# Fitting a minibinder to a bacterial CopG family regulator

How can a small protein grip a surface where oily side chains lie right beside charged ones? This site on a bacterial CopG family transcriptional regulator poses that problem: covering its nonpolar groups is favorable, but burying a charge without a partner is costly.

Target: MENKKKNKKVTVRFPKRLKIEMQASLIKSGYGLRGKSRWLKDAISTFLLQPDFVDYVEQGIDINLAELSEIEAFYLDQETIQNVKNAFFSIRVKYPLFEGVQSAIIRAAVIYHIMLK

Starting binder, 94 residues: SSKYEEVLREATYAAKKGDAKKLEELLEVIIEMSKTPEGRKAAKNFIEILQEFYDLDEDFIDEVLKGLDKETAEEYLKKNKDRILRELIEDINQ

A model of the two together, with the target as the first chain:
């Protein structure tokens, strides 16, 4: 039933260091570790408003994917999922050979939120 | 290469428009390209583009992507072409 208006589970791989930094940011920002999905929603919303997000996604991908040892699950609402899907077009037009676009957007949003905020 | 990038860019535009006929034509091109390792990478990206724009069955997509990692990717895509197109067309028409 694709039209259910429920949060969807999204699984993303991270480098260990980025996962540690994300956890620290959750605590410092007052979300707590249980607020992980809400924190990510805010991170994605802020990130996709940046006019240069397409290039940042390309630049923010870790060169060594073998370092993506950590797995995190997030529960995102349909609005957030749709915003990420709208960004797919912009990224694919500029970088058509880009693999793993959804995960790359989420990782870039996390990095942006931690390091540039 | 630029030929792979152009095909995938055309696929991106076609997927956004829901142009099933163009996507079928591009799948035929992708099948021919999948004879080489670089072409197999382009085929994987083509399948990801379809998944990005359409709500295709996740288990089926995982199976297709695994099949594309092998030297038999061209034969695999030929064998599964009609199933891929059926899933795509049903989703576009909904």

Every structure and outcome here is computed, not measured.

The binder's first helix starts out lying across target F89, R92, V93, P96 and L97, while its third helix brings E48 and E52 to target R92. Each trial edits the binder and is compared with the reference, the best design so far, which is initially the starting binder.

## Trial 1

Q: What is the predicted binding consequence of A42I with E48M?

A: None, and the reference stays. Both edits are in helix 3. I42 only grazes target L97, while M48 gives up a salt bridge to target R92 and rests against target E99. The new packing may offset the lost charge pair.

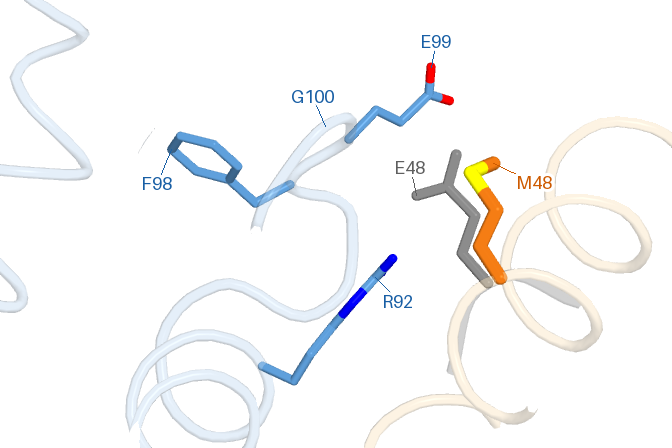
E48M near target R92 and E99, with the old side chain gray, the new one orange and target residues blue. Here and below, any dashes link polar atoms that lie close in one sampled model; only those that persist from model to model count as bonds in the text.

## Trial 2

Q: Would the R9I, N45V variant be expected to outcompete the reference?

A: Yes, plausibly, and both edits carry forward. In helix 1, I9 still packs on target P96 but drops the arginine's hydrogen bond to the backbone of target V93. In helix 3, V45 keeps target L97 and loses a hydrogen bond to target R92. Binder E48 also gains contact with target E99. Nonpolar side chains seem to suit this proline and leucine patch.

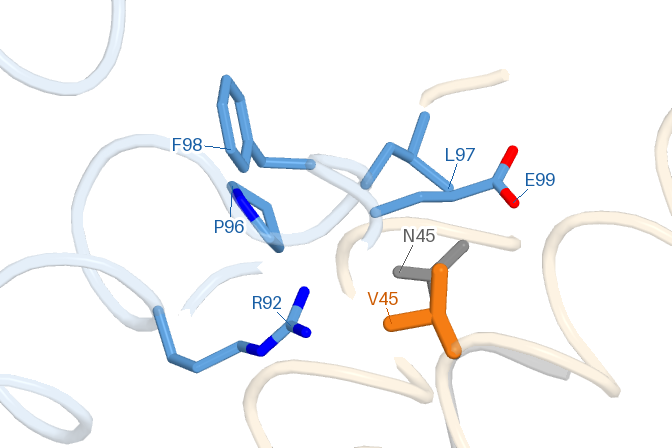
N45V beside target R92, P96 and L97.

## Trial 3

Q: Is K16Y with Q51W predicted to be beneficial, detrimental or neutral?

A: Strongly beneficial, and this becomes the reference. Y16, in helix 1, keeps target F89 and adds a hydrogen bond to target N86. Q51, in helix 3, had no steady partner, but W51 lies against target strand residues K8 and V10, with a backbone hydrogen bond to K8. Binder F53 also reaches target K85 and F88. The broader interface probably explains the gain, though neither edit is tested alone.

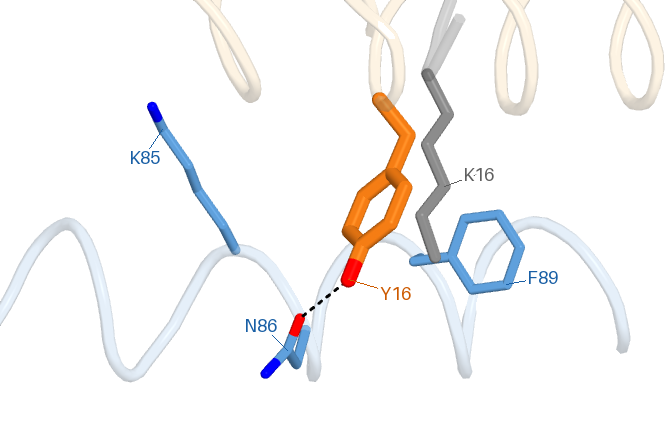
K16Y with target K85, N86 and F89.

## Trial 4

Q: What verdict sums up the predicted effect of K41A with E48Q on binding?

A: Decline, and a large one. Shortening K41, in helix 3, removes its packing on target L97 and E99. Q48 keeps a hydrogen bond to the backbone of target G100 but cannot form a salt bridge with target R92. Binder W51 also leaves the target strand. Relieving the like-charge encounter between binder E48 and target E99 apparently fails to compensate.

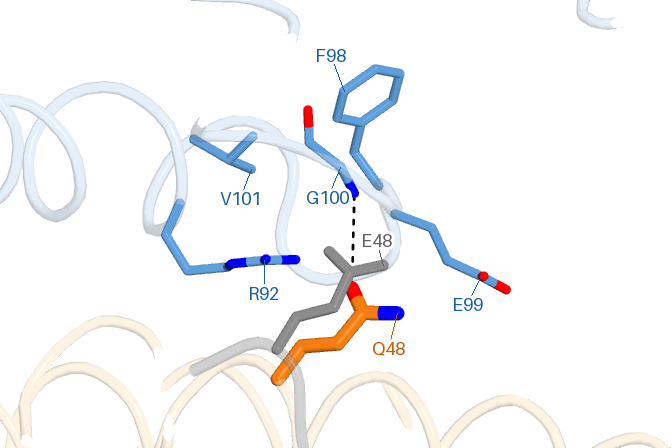
E48Q among target R92, E99 and G100.

## Trial 5

Q: Would a binder carrying E48H and W51N outcompete the reference in the predictions?

A: No, it would plausibly lose by a wide margin. H48 touches target E99 but bonds to neither R92 nor G100. N51 retains the backbone bond to target K8 without the tryptophan's packing on K8 and V10, and binder E58 loses contacts with target V10 and T11. The hold on both loop and strand seems to loosen.

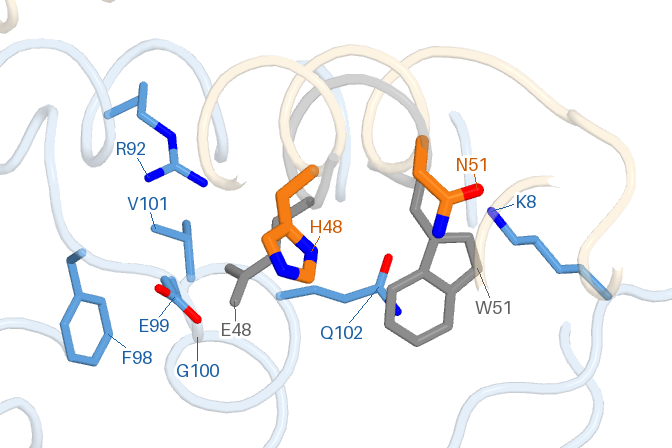
E48H and W51N with target K8, R92, E99 and G100.

## Trial 6

Q: Which label fits the prediction for L8E with E52D: beneficial, detrimental or neutral?

A: Severely detrimental. No reliable bound arrangement emerges, so only the old contacts offer clues. L8, in helix 1, covers target P96, where a carboxylate is probably unwelcome. E52 packs on target F88 and pairs with R92, and aspartate has a shorter reach.

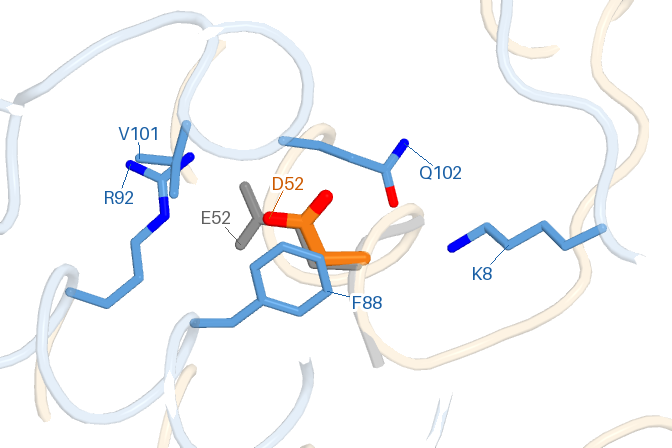
E52D, laid onto the earlier design's pose, near target F88 and R92.

## Trial 7

Q: How does predicted binding respond to E52D with E58P?

A: Decline. D52 keeps target F88 and the R92 salt bridge, and adds hydrogen bonds to target K8 and Q102. In helix 4, E58 packs on target V10 and T11 and hydrogen-bonds to T11, whereas P58 merely brushes target K9. The lost strand contacts look the likelier cause.

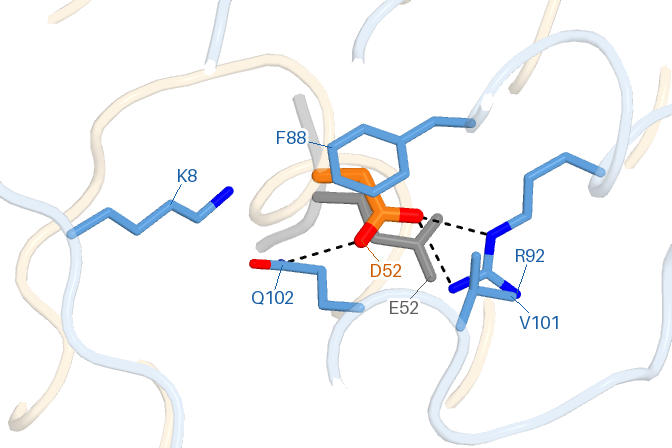
E52D with target K8, F88, R92 and Q102.

## Trial 8

Q: Is the L8G, Y54E variant expected to beat the reference?

A: No, it would plausibly lose badly, and its position on the target is uncertain. Glycine removes the side chain covering target P96 and tends to destabilize helices. Y54, in a loop, only skims target K8, so the contacts say little about that edit.

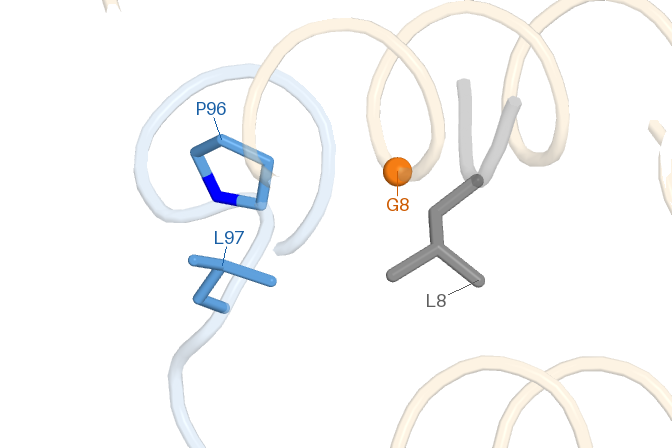
L8G opposite target P96 and L97.

## Trial 9

Q: Beneficial, detrimental or neutral: how is L8A with E48R predicted to fare?

A: Highly detrimental, with no dependable model of the complex. Alanine favors helices but offers target P96 much less surface than leucine. R48 puts a positive charge where the reference pairs a negative one with target R92. Either could be responsible.

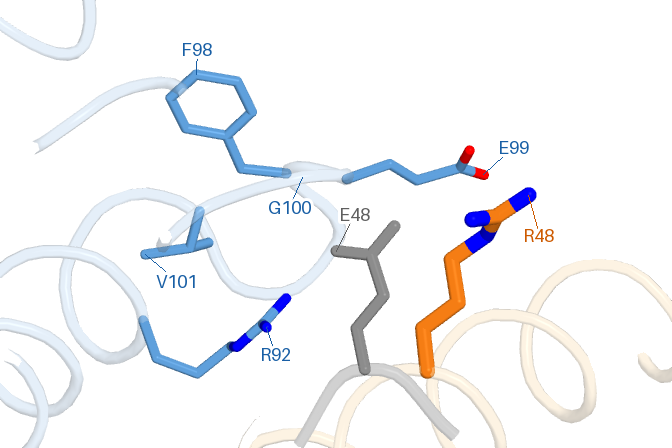
E48R near target R92, E99 and G100.

## Trial 10

Q: What verdict describes the computed binding consequence of E48D with E52F?

A: Decline, a steep one, and the binder cannot be placed with confidence. Both original glutamates pair with target R92. Aspartate may be too short to span R92 and the G100 backbone, while phenylalanine might suit target F88 but offers the arginine no countercharge.

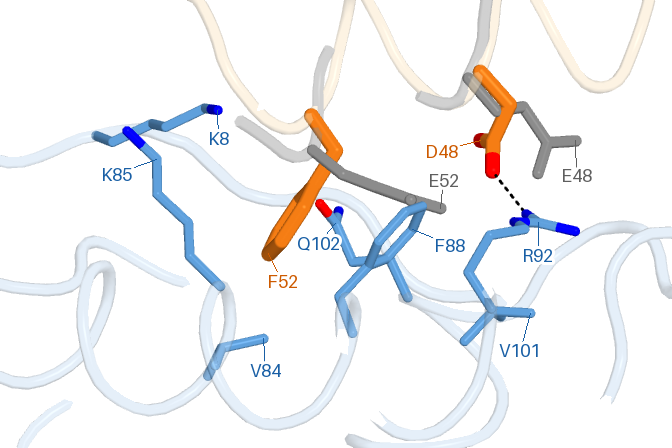
E52F and E48D with target K85, F88 and R92.

## Trial 11

Q: With E48S and E52D, would the binder be predicted to outcompete the reference?

A: No, it would plausibly fall far behind, and no trustworthy binding geometry appears. Serine lacks the charge and length with which E48 engages target R92 and G100. Since D52 can reach R92 in trial 7, suspicion leans toward S48 or the combination.

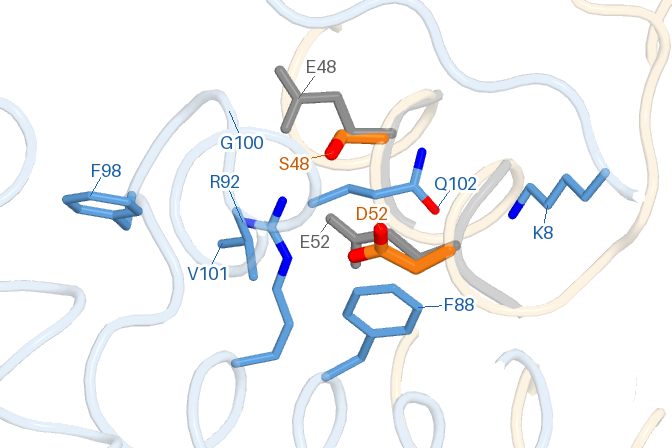
E52D and E48S, laid onto the earlier design's pose, near target F88, R92 and G100.

## Trial 12

Q: Do the predictions make E5N with E58L beneficial, detrimental or neutral?

A: Very detrimental. N5, in helix 1, keeps target P96 but loses L97. L58 cannot supply the glutamate's side-chain hydrogen bonding to target T11 and finds no steady partner. Binder W51 also comes off the strand, which a new contact between binder D55 and target K8 apparently cannot make up for.

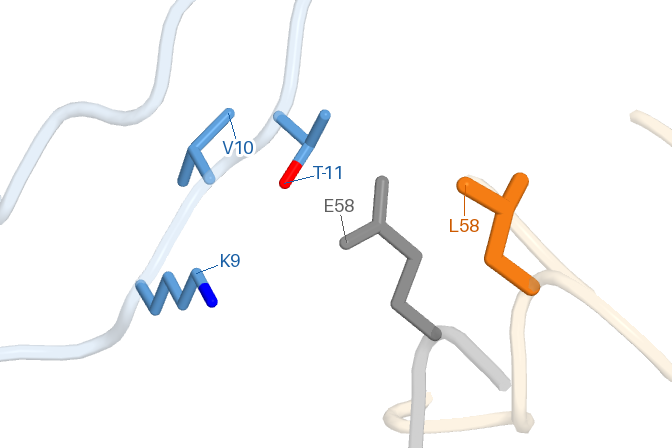
E58L beside target K9, V10 and T11.

## Trial 13

Q: What do Y13W and Y16V do to predicted binding?

A: Decline, by a lot, leaving the bound position unresolved. Both helix 1 tyrosines lie on target F89, with Y13 also touching target V93 and Y16 bonding to target N86. Valine has neither ring nor hydroxyl, and tryptophan may crowd the patch.

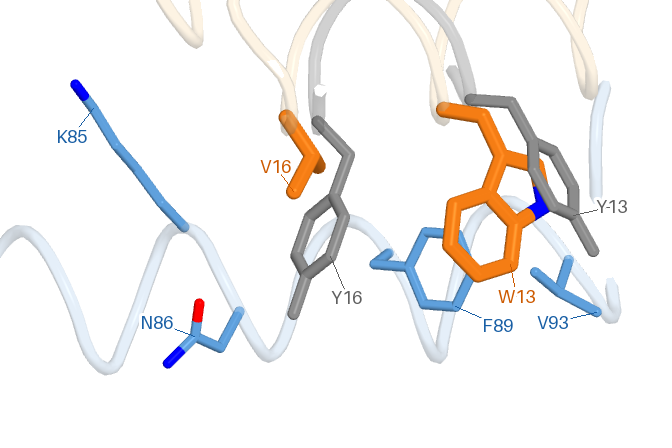
Y16V and Y13W with target N86, F89 and V93.

## Trial 14

Q: Would the K44R, D69R variant outcompete the reference, as modelled?

A: Yes, plausibly, and it becomes the reference. K44, in helix 3, hardly reaches target E99, and D69, in helix 4, has no steady target contact. Each new arginine forms a salt bridge with E99, although binder W51 loses target V10. The added positive charge probably also eases the closeness of binder E48 to E99.

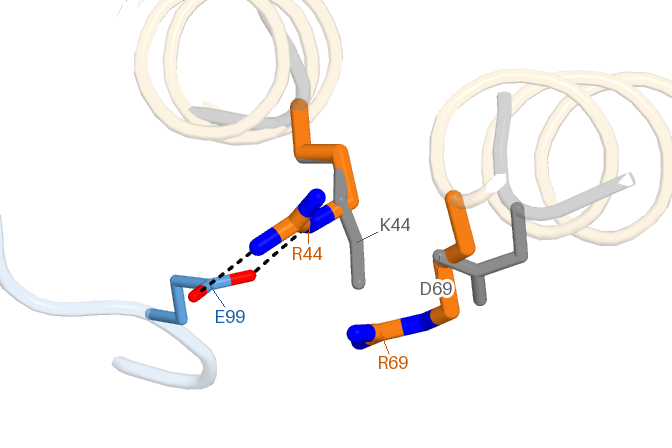
K44R and D69R with target E99.

## Trial 15

Q: Which predicted label does E48Q with Q94N earn: beneficial, detrimental or neutral?

A: Markedly detrimental. Q48 hydrogen-bonds to target E99 and G100 but forfeits the salt bridge with target R92. At the binder's end, N94 loses the glutamine's contact with target K5. Binder W51 and E58 also lose hydrogen bonds to the strand. As in trial 4, an amide seems a poor substitute for the charge at 48.

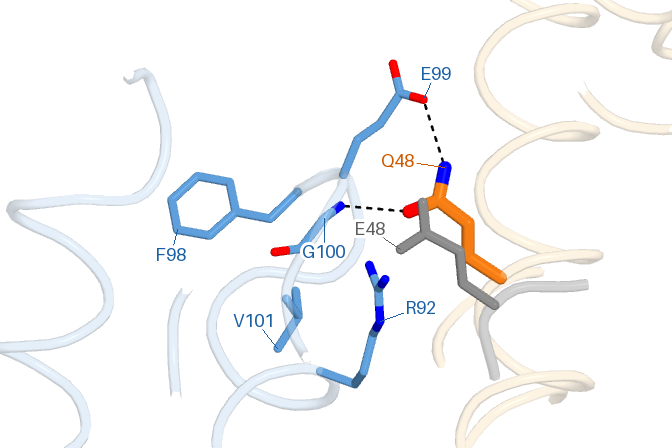
E48Q with target R92, E99 and G100.

## Trial 16

Q: Give a verdict on the expected binding consequence of L8Y with E52R.

A: Decline, a sharp one, with no convincing placement on the target. Tyrosine may be too bulky where leucine meets target P96, and R52 replaces a salt bridge to target R92 with likely repulsion.

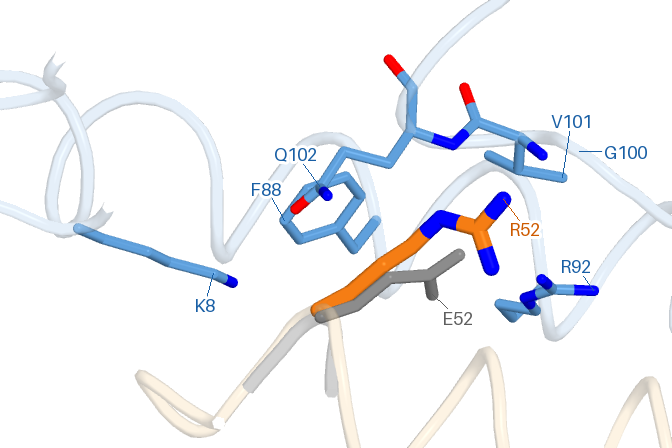
E52R, laid onto the earlier design's pose, near target F88 and R92.

## Trial 17

Q: Would Y13W with V45L be expected to win out over the reference?

A: No, it would plausibly lose heavily. W13 still packs on target F89, and L45 keeps target L97 while adding E99. However, binder Y16 loses target N86 and binder K41 loses L97. The larger side chains may displace their neighbors.

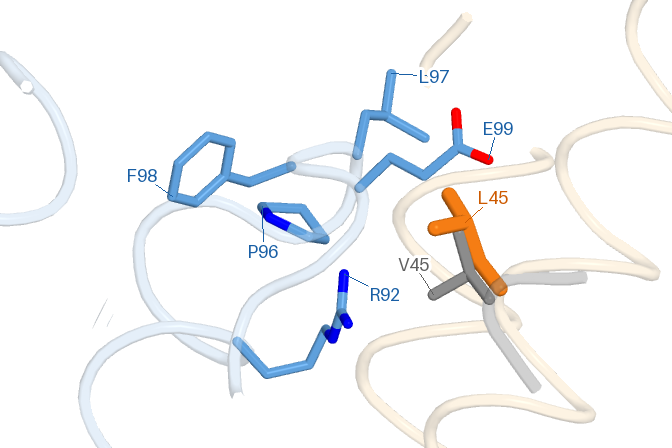
V45L among target R92, L97 and E99.

## What does this target want from a binder?

The best design comes from trial 14 and carries R9I, N45V, K16Y, Q51W, K44R and D69R. Its interface is modelled with confidence, and it is predicted to bind far better than the starting binder.

Final binder: SSKYEEVLIEATYAAYKGDAKKLEELLEVIIEMSKTPEGRKAARVFIEILWEFYDLDEDFIDEVLKGLRKETAEEYLKKNKDRILRELIEDINQ

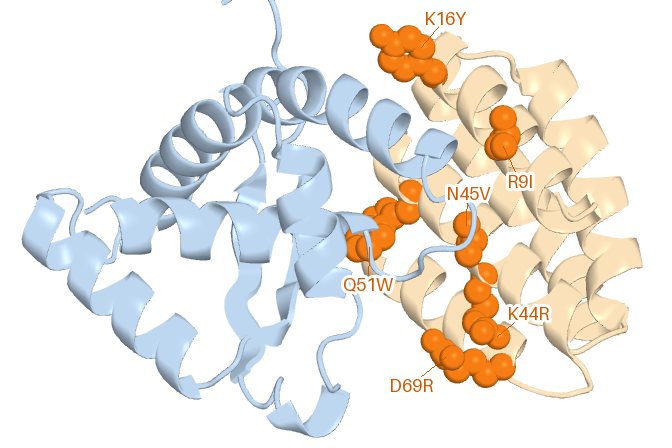
The final complex, with the target pale blue, the binder pale orange and side chains that differ from the start as orange spheres.

Because edits come in pairs, preferences at single positions are inferences. The predictions favor medium-sized nonpolar side chains on target P96 and L97, supplied by binder L8, I9 and V45, with E5 and K41 packing alongside. Target F89 suits the aromatic binder residues Y13, Y16 and F53, and Y16 also bonds to target N86. Along the target strand, the favored partners are binder W51 against K8 and binder E58 hydrogen-bonding to T11.

The predictions also favor opposite charges in neighboring places: binder E48 and E52 for target R92, and binder R44 and R69 for target E99. Every variant that replaces E48 fares worse, except the early methionine variant, which only ties.

They disfavor positive charge facing target R92, replacing binder L8 or E58 with the residues tried, and extra bulk at binder positions 13 and 45.